User: The target is a DUF1795 domain-containing protein from Pseudomonas: MRSSSIYDRLAQRRQTPEPAPEQPPQAPEAAPPCPAPAAGLLREGANGVTLAGLLVALPEAYGVRGIEVTLERNGRPLALGLKKRPAPEQLGLDQAMDSLLASLEKRHADLRIVRRAPRQLAGHPAQQVDYLYRDGQQARHGRVVGALLPLAGGPRQWLSLSTVLDPNPAELAEWLIDFDAMLDELRLA

The starting minibinder is: GEDEEELEELDEEFIEEILLFYWDNKEEFKKFIKSYRNSKKFKNKKEFKKKLKKLLKKFKKKKK

The two are predicted to dock like this:
């Protein structure tokens, strides 16, 4: 329940008591404040997204629900995905992870969860899951880290970070350490 | 001569063992990776696999 928020101001244009839905069909989140003087390669703003120095203006009805960054290591691409959506007040971390894993299992019938365990993410409780599945004849390793975070001082967000890669032993082993270091350094703005 | 086919067929099991070792023995895992990164001699992927398999067998046999 999000009362007295930016969405509430924008959605509450009542001059006449309309029995219409309290909020217009607006799923988009207001962009988090992105004031950084050394803004990174990606920054959400009030009216757009800055990507590698390019300003992409977004119409008001559009919000960013996810970002996928293609990283390159030793000449090889690696996708790092980030997704976020508002979390209901009663949503628990276990429930959110269960739902995410159920979706993965539905998508990959041979999915095997190797380990699911707690960790910290930006100072908040999170869960980390490593799993394996097949894409045709090709084995894949996936990792997802999920947390309920109070982003930008607004309502909690269900945030997940994910990777999927072809698990060459050396590349996987190094990535596990590197990704842990990245996760350990994450901070809320 | 050992069976190279056996090693290739274990790739998925080997990957799972790597993950379990990472989860259960993170400090030893970090030490191994740090050693791997600090040694140019280790950049051969076969050598990396061989040494990692040896390490995994050591810890797998010691699990309670």
């Amino acid at each position: 329940m999000r009362s007295s928020s930016i969405y509430d101001r924008l959605a509450q244009r009542r001059q006449t008591p309309e029995p219409a839905p309290e909020q217009p069909p607006q799923a988009p989140e207001a962009a988090p404040p992105c004031p950084a003087p050394a803004a990174g390669l990606l920054r959400e703003g009030a009216n757009g997204v800055t990507l590698a120095g390019l300003l992409v203006a977004l119409p008001e009805a559009y919000g960013v629900r996810g970002i996928e960054v293609t990283l390159e290591r030793n000449g090889r691409p690696l996708a790092l995905g980030l997704k976020k959506r508002p979390a209901p007040e009663q949503l628990g971390l276990d429930q959110a992870m269960d739902s995410l894993l159920a979706s993965l299992e539905k998508r990959h019938a041979d999915l095997r969860i190797v380990r699911r365990a707690p960790r910290q993410l930006a100072g908040h409780p999170a869960q980390q899951v490593d799993y394996l599945y097949r894409d045709g004849q090709q084995a894949r390793h996936g990792r997802v880290v999920g947390a309920l975070l109070p982003l930008a001082g607004g309502p909690r967000q269900w945030l997940s970070l994910s990777t999927v890669l072809d698990p060459n032993p050396a590349e996987l082993a190094e990535w596990l350490i590197d990704f842990d270091a990245m996760l350990d350094e994450l901070r809320l703005a | 001569g050992e069976d190279e086919e056996e090693l290739e067929e274990l790739d998925e099991e080997f990957i799972e063992e790597i993950l379990l070792f990472y989860w259960d023995n993170k400090e030893e895992f970090k030490k191994f990776i740090k050693s791997y990164r600090n040694s140019k001699k280790f950049k051969n992927k076969k050598e990396f696999k061989k040494k990692l398999k040896k390490l995994l067998k050591k810890f797998k046999k010691k699990k309670k």

All structures and outcomes here are computed predictions about the interface, not measurements.

The first round swaps L19Y and Y22R in the binder's helix 1. L19 touches target V114, D130, L132, H141, L172 and L176, while Y22 hydrogen-bonds to target Q128, R143 and D180. What happens?

Model: The pair scores far below the start, with no reliable placement on the target. Tyrosine may crowd position 19, and arginine may repel target R143.

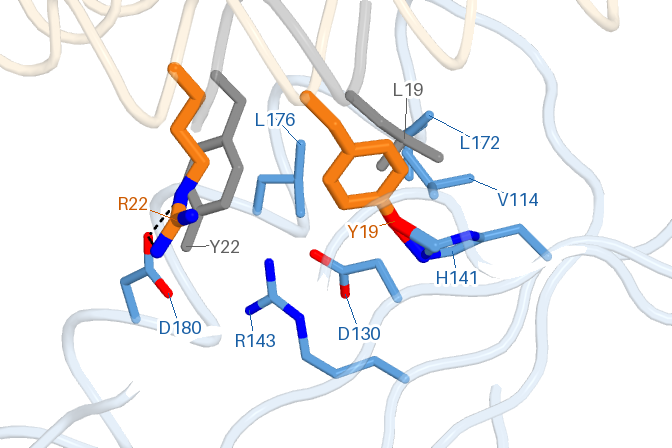
L19Y and Y22R near target H141, R143 and D180, with old side chains gray, new ones orange and target residues blue. These views use one predicted model apiece and draw its polar contacts as dashes; the description keeps to bonds found in a majority of the models.

User: What about L19K with F29H? L19 has those same contacts, and helix 2's F29 rests on target A173, L176 and I177.

Model: This is computed to be strongly unfavorable, and the binder's position becomes uncertain. Both swaps probably put polar groups against largely nonpolar surfaces.

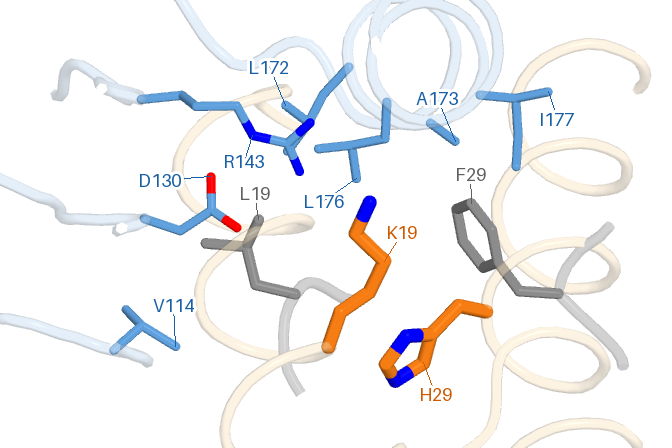
L19K and F29H, overlaid on the earlier pose, near target V114, L172 and I177.

User: And L20W with Y22K? In helix 1, L20 touches target V114, while Y22 lies against target R143, L176 and D180.

Model: It scores far below the start, without a dependable pose. Bulk at 20 or charge at 22 could be responsible.

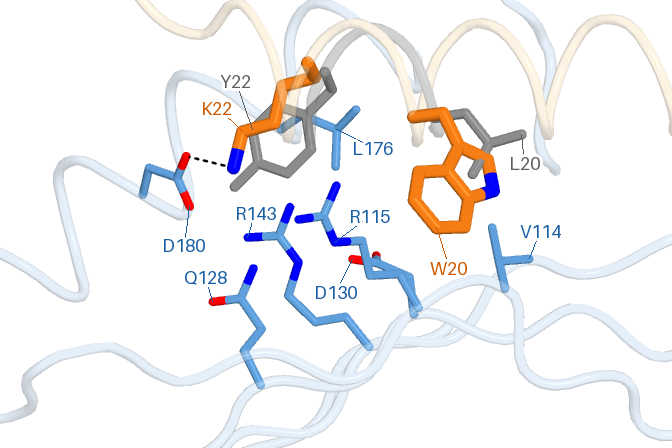
L20W and Y22K beside target V114, R143 and D180.

User: Next come I18A in helix 1 and F48K in helix 3. Both old residues touch target P169, and F48 also covers A170 and A173.

Model: The result is strongly unfavorable, with no trustworthy arrangement. Stripping the nonpolar cover from target P169 is a plausible cause.

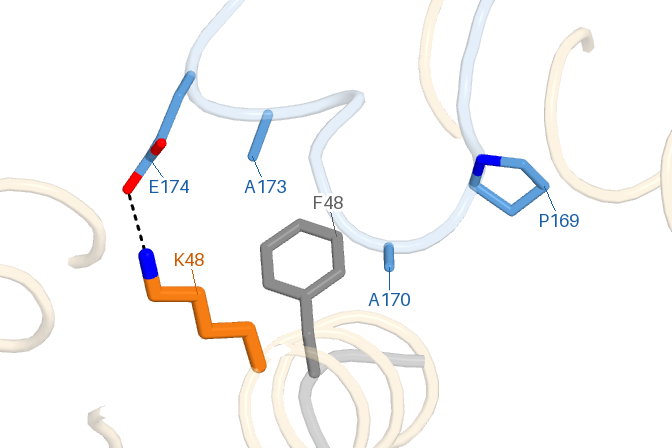
F48K near target P169, A170 and A173.

User: How do F14M and D24L fare in helix 1? F14 touches target P169, and D24 forms a salt bridge with target R115.

Model: They score below the start. M14 makes no lasting contact, L24 only grazes R115, and binder I15 loses P169. Either the missing ring or the missing charge could matter.

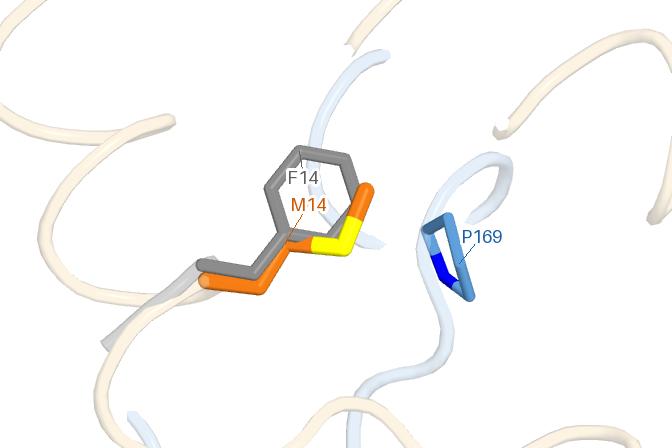
F14M beside target P169.

User: What of L20F and F29Y? L20 meets target V114, and F29 meets target A173, L176 and I177.

Model: Together they are computed to be unfavorable. Those contacts persist, and Y29 adds a hydrogen bond to A173's backbone, though binder I15 loses target P169. The contacts offer no clear explanation.

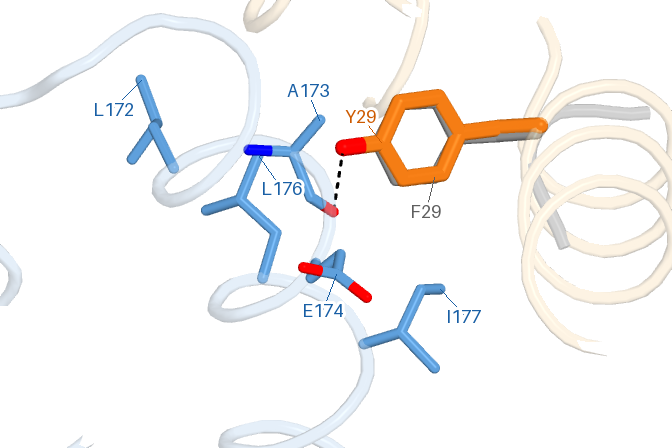
F29Y against target A173, L176 and I177.

User: The next round has Y36F and R37M in helix 2. Both old residues touch target E174, and R37 forms salt bridges with E174 and D178.

Model: This scores below the start, which remains the working design. F36 loses steady contact, and M37 touches E174 without either bridge. This acidic patch likely prefers polar or positive partners.

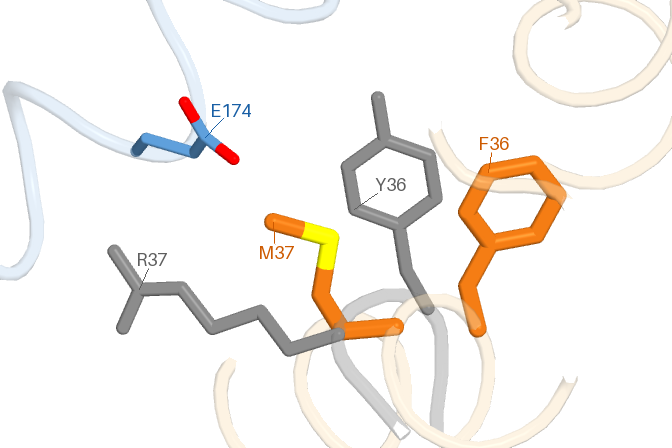
Y36F and R37M near target E174, with the old binder overlaid on the new pose.

User: And L10Y with L19I? Loop residue L10 has no steady contact, while L19 sits among target V114, D130, L132, H141, L172 and L176.

Model: The pair scores above the start and becomes the working design. Y10 reaches target R134, A139 and P167, while I19 keeps its partners except L132 and L176. The new loop packing may outweigh the losses, which include binder Y22's bond to target R143, but neither swap is tested alone.

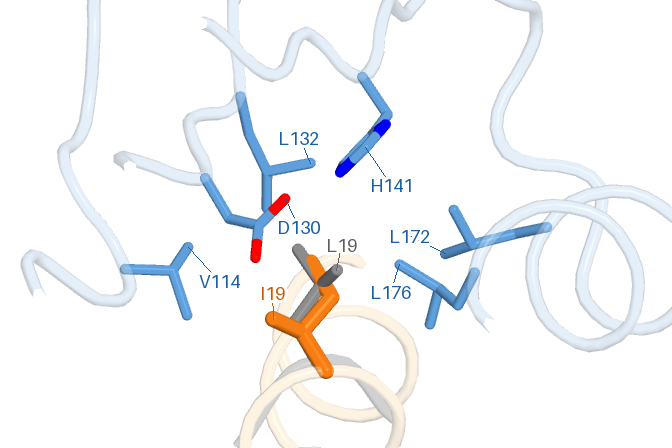
L19I among target V114, D130, H141 and L172.

User: What about Y22E and R37I? Y22 now touches target L176 and I177 and bonds to D180, while R37 pairs with target E174 and D178.

Model: They score far below the working design, leaving no reliable pose. Glutamate may repel D180, and isoleucine cannot form salt bridges.

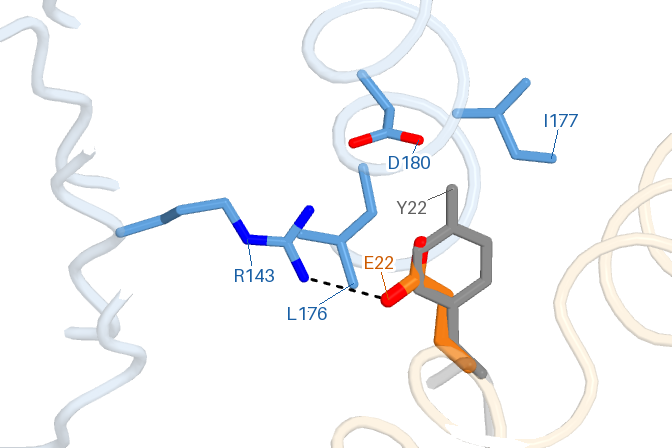
Y22E near target R143, L176 and D180.

User: Then E12R and D24P, in helix 1? E12 brushes target R112 and L132, and D24 pairs with target R115.

Model: These are computed to be strongly unfavorable, and the placement is uncertain. Proline may distort the helix, while arginine brings positive charge toward target R112 and R134.

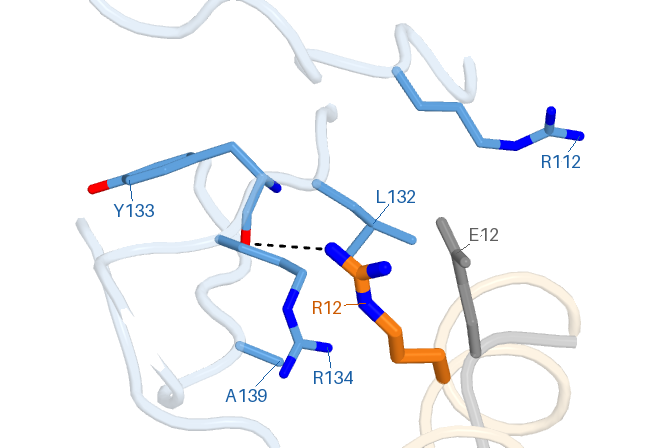
E12R near target R112, L132 and R134.

User: How about Y10W and F48M? Y10 lies on target R134, A139 and P167, and F48 on target P169 and A170.

Model: The variant scores below the working design. W10 holds no steady contact, and M48 keeps only A170. The earlier rings probably fit these surfaces better.

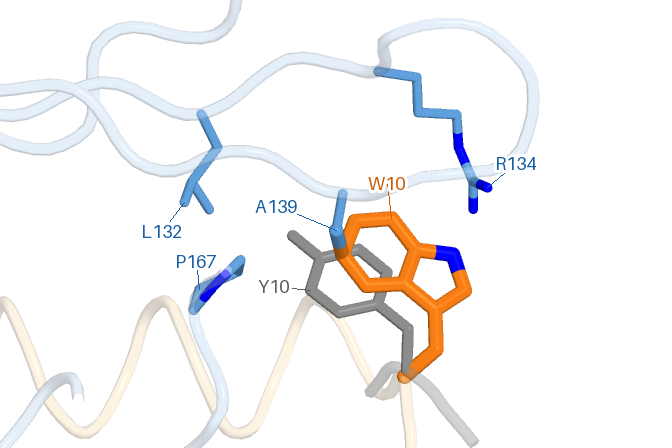
Y10W beside target R134, A139 and P167.

User: Next are L20E and W23Y in helix 1. L20 touches target V114 and R115, while W23 touches target R115 and Q128 and hydrogen-bonds to D130.

Model: This round is computed to be favorable, and both swaps are kept. E20 rests against R115. Y23 contacts target R115 and A117 and bonds to both Q128 and D130. Tyrosine's hydroxyl may suit that polar pair, and glutamate may complement the nearby arginine.

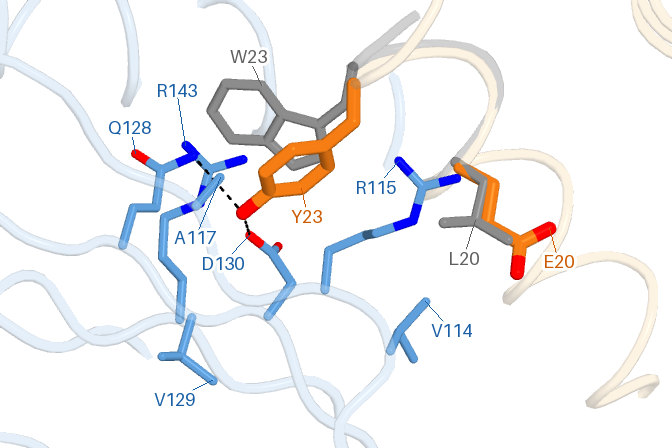
L20E and W23Y near target R115, Q128 and D130.

User: And Y10K with I19H? Y10 covers target R134, A139 and P167, and I19 touches target V114, D130, H141 and L172.

Model: That scores far below the working design. K10 loses the loop's contacts, although H19 keeps its neighbors and hydrogen-bonds to H141. The bond may not repay losing tyrosine's packing and burying a polar ring.

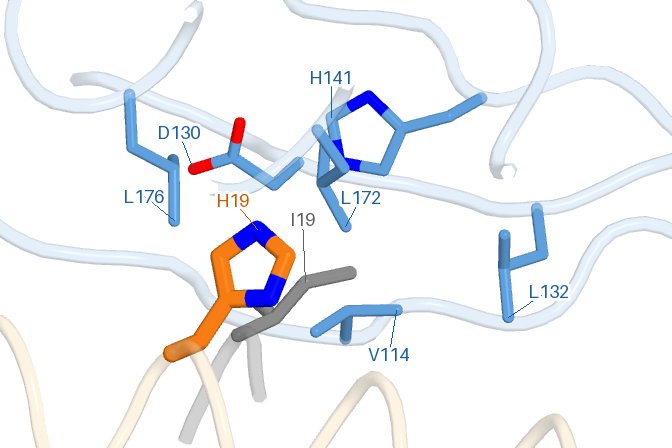
I19H among target V114, H141 and L172.

User: What about E16A and Y22N in helix 1, with I33V in helix 2? E16 pairs with target R112 and touches L132, Y22 bonds to target D180, and I33 touches target A173, E174 and I177.

Model: The trio scores above the working design and replaces it. A16 touches target V114, N22 bonds to target R143 and D180, and V33 keeps the same partners. Binder E13 takes over the R112 salt bridge. Neutral asparagine may suit a site between opposite charges, though its contribution isn't isolated.

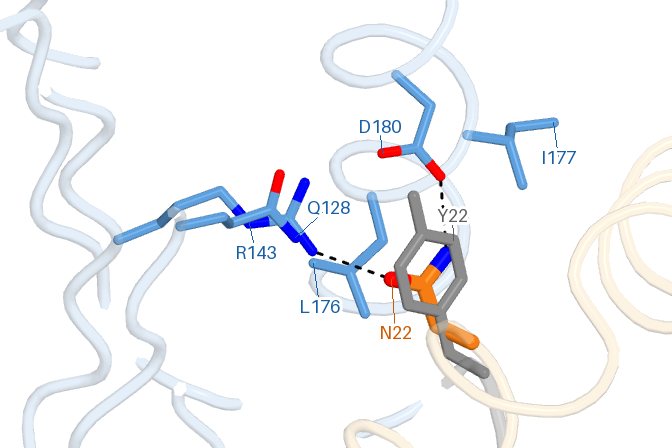
Y22N near target R143, L176 and D180.

User: And F42Y with K43G? Neither loop residue has a steady target contact.

Model: The pair is computed to be favorable and carries forward. Y42 hydrogen-bonds to target R73 and E174, while G43 makes no lasting contact. The added hydroxyl probably anchors the loop, and glycine may help it bend.

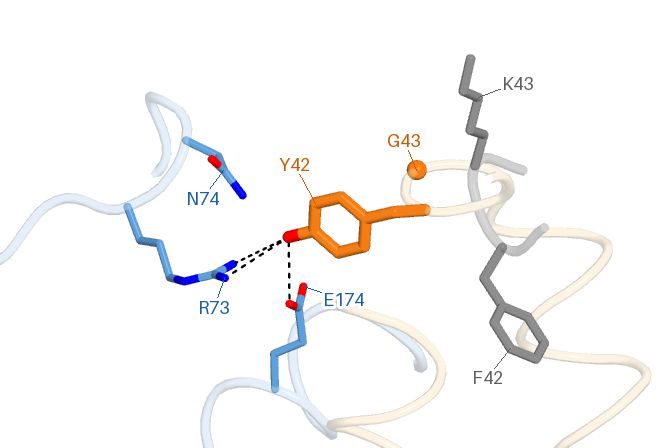
F42Y and K43G near target R73, N74 and E174, with the old binder overlaid on the new pose.

User: Which design is best overall, and what does this target want?

Model: The best carries L10Y, E16A, L19I, L20E, Y22N, W23Y, I33V, F42Y and K43G, and scores far above the start: GEDEEELEEYDEEFIAEIIEFNYDNKEEFKKFVKSYRNSKKYGNKKEFKKKLKKLLKKFKKKKK

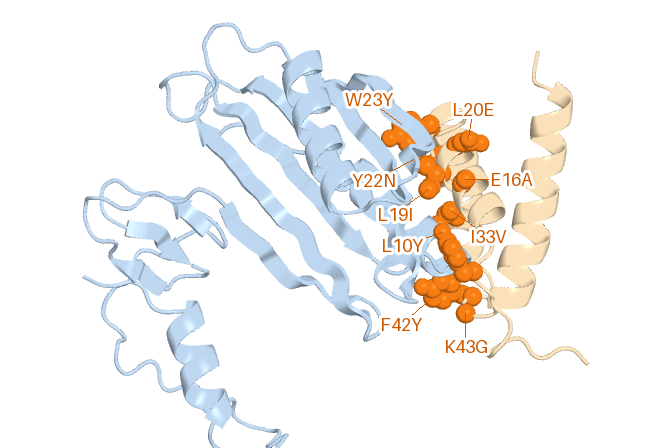
The final complex, with the target pale blue, the binder pale orange and changed side chains as orange spheres.

Because swaps come in groups, preferences at single positions are inferences. The predictions favor a nonpolar core: an aliphatic residue at binder position 19 against target V114 and H141, binder F14, I15, I18 and F48 around target P169, and binder F29 and V33 on target A173 and I177.

Around that core, they favor binder tyrosines at 10 for packing and at 23 and 42 for hydrogen bonds, plus a neutral hydrogen-bonding residue at 22. Acidic binder residues at 12, 13, 20 and 24 complement target R112 and R115, while binder R37 meets target E174 and D178.

They disfavor charge at binder position 22, polar or bulky residues at 19, large rings at 20, replacing Y10 or the core phenylalanines, and giving up the salt bridges at 24 and 37.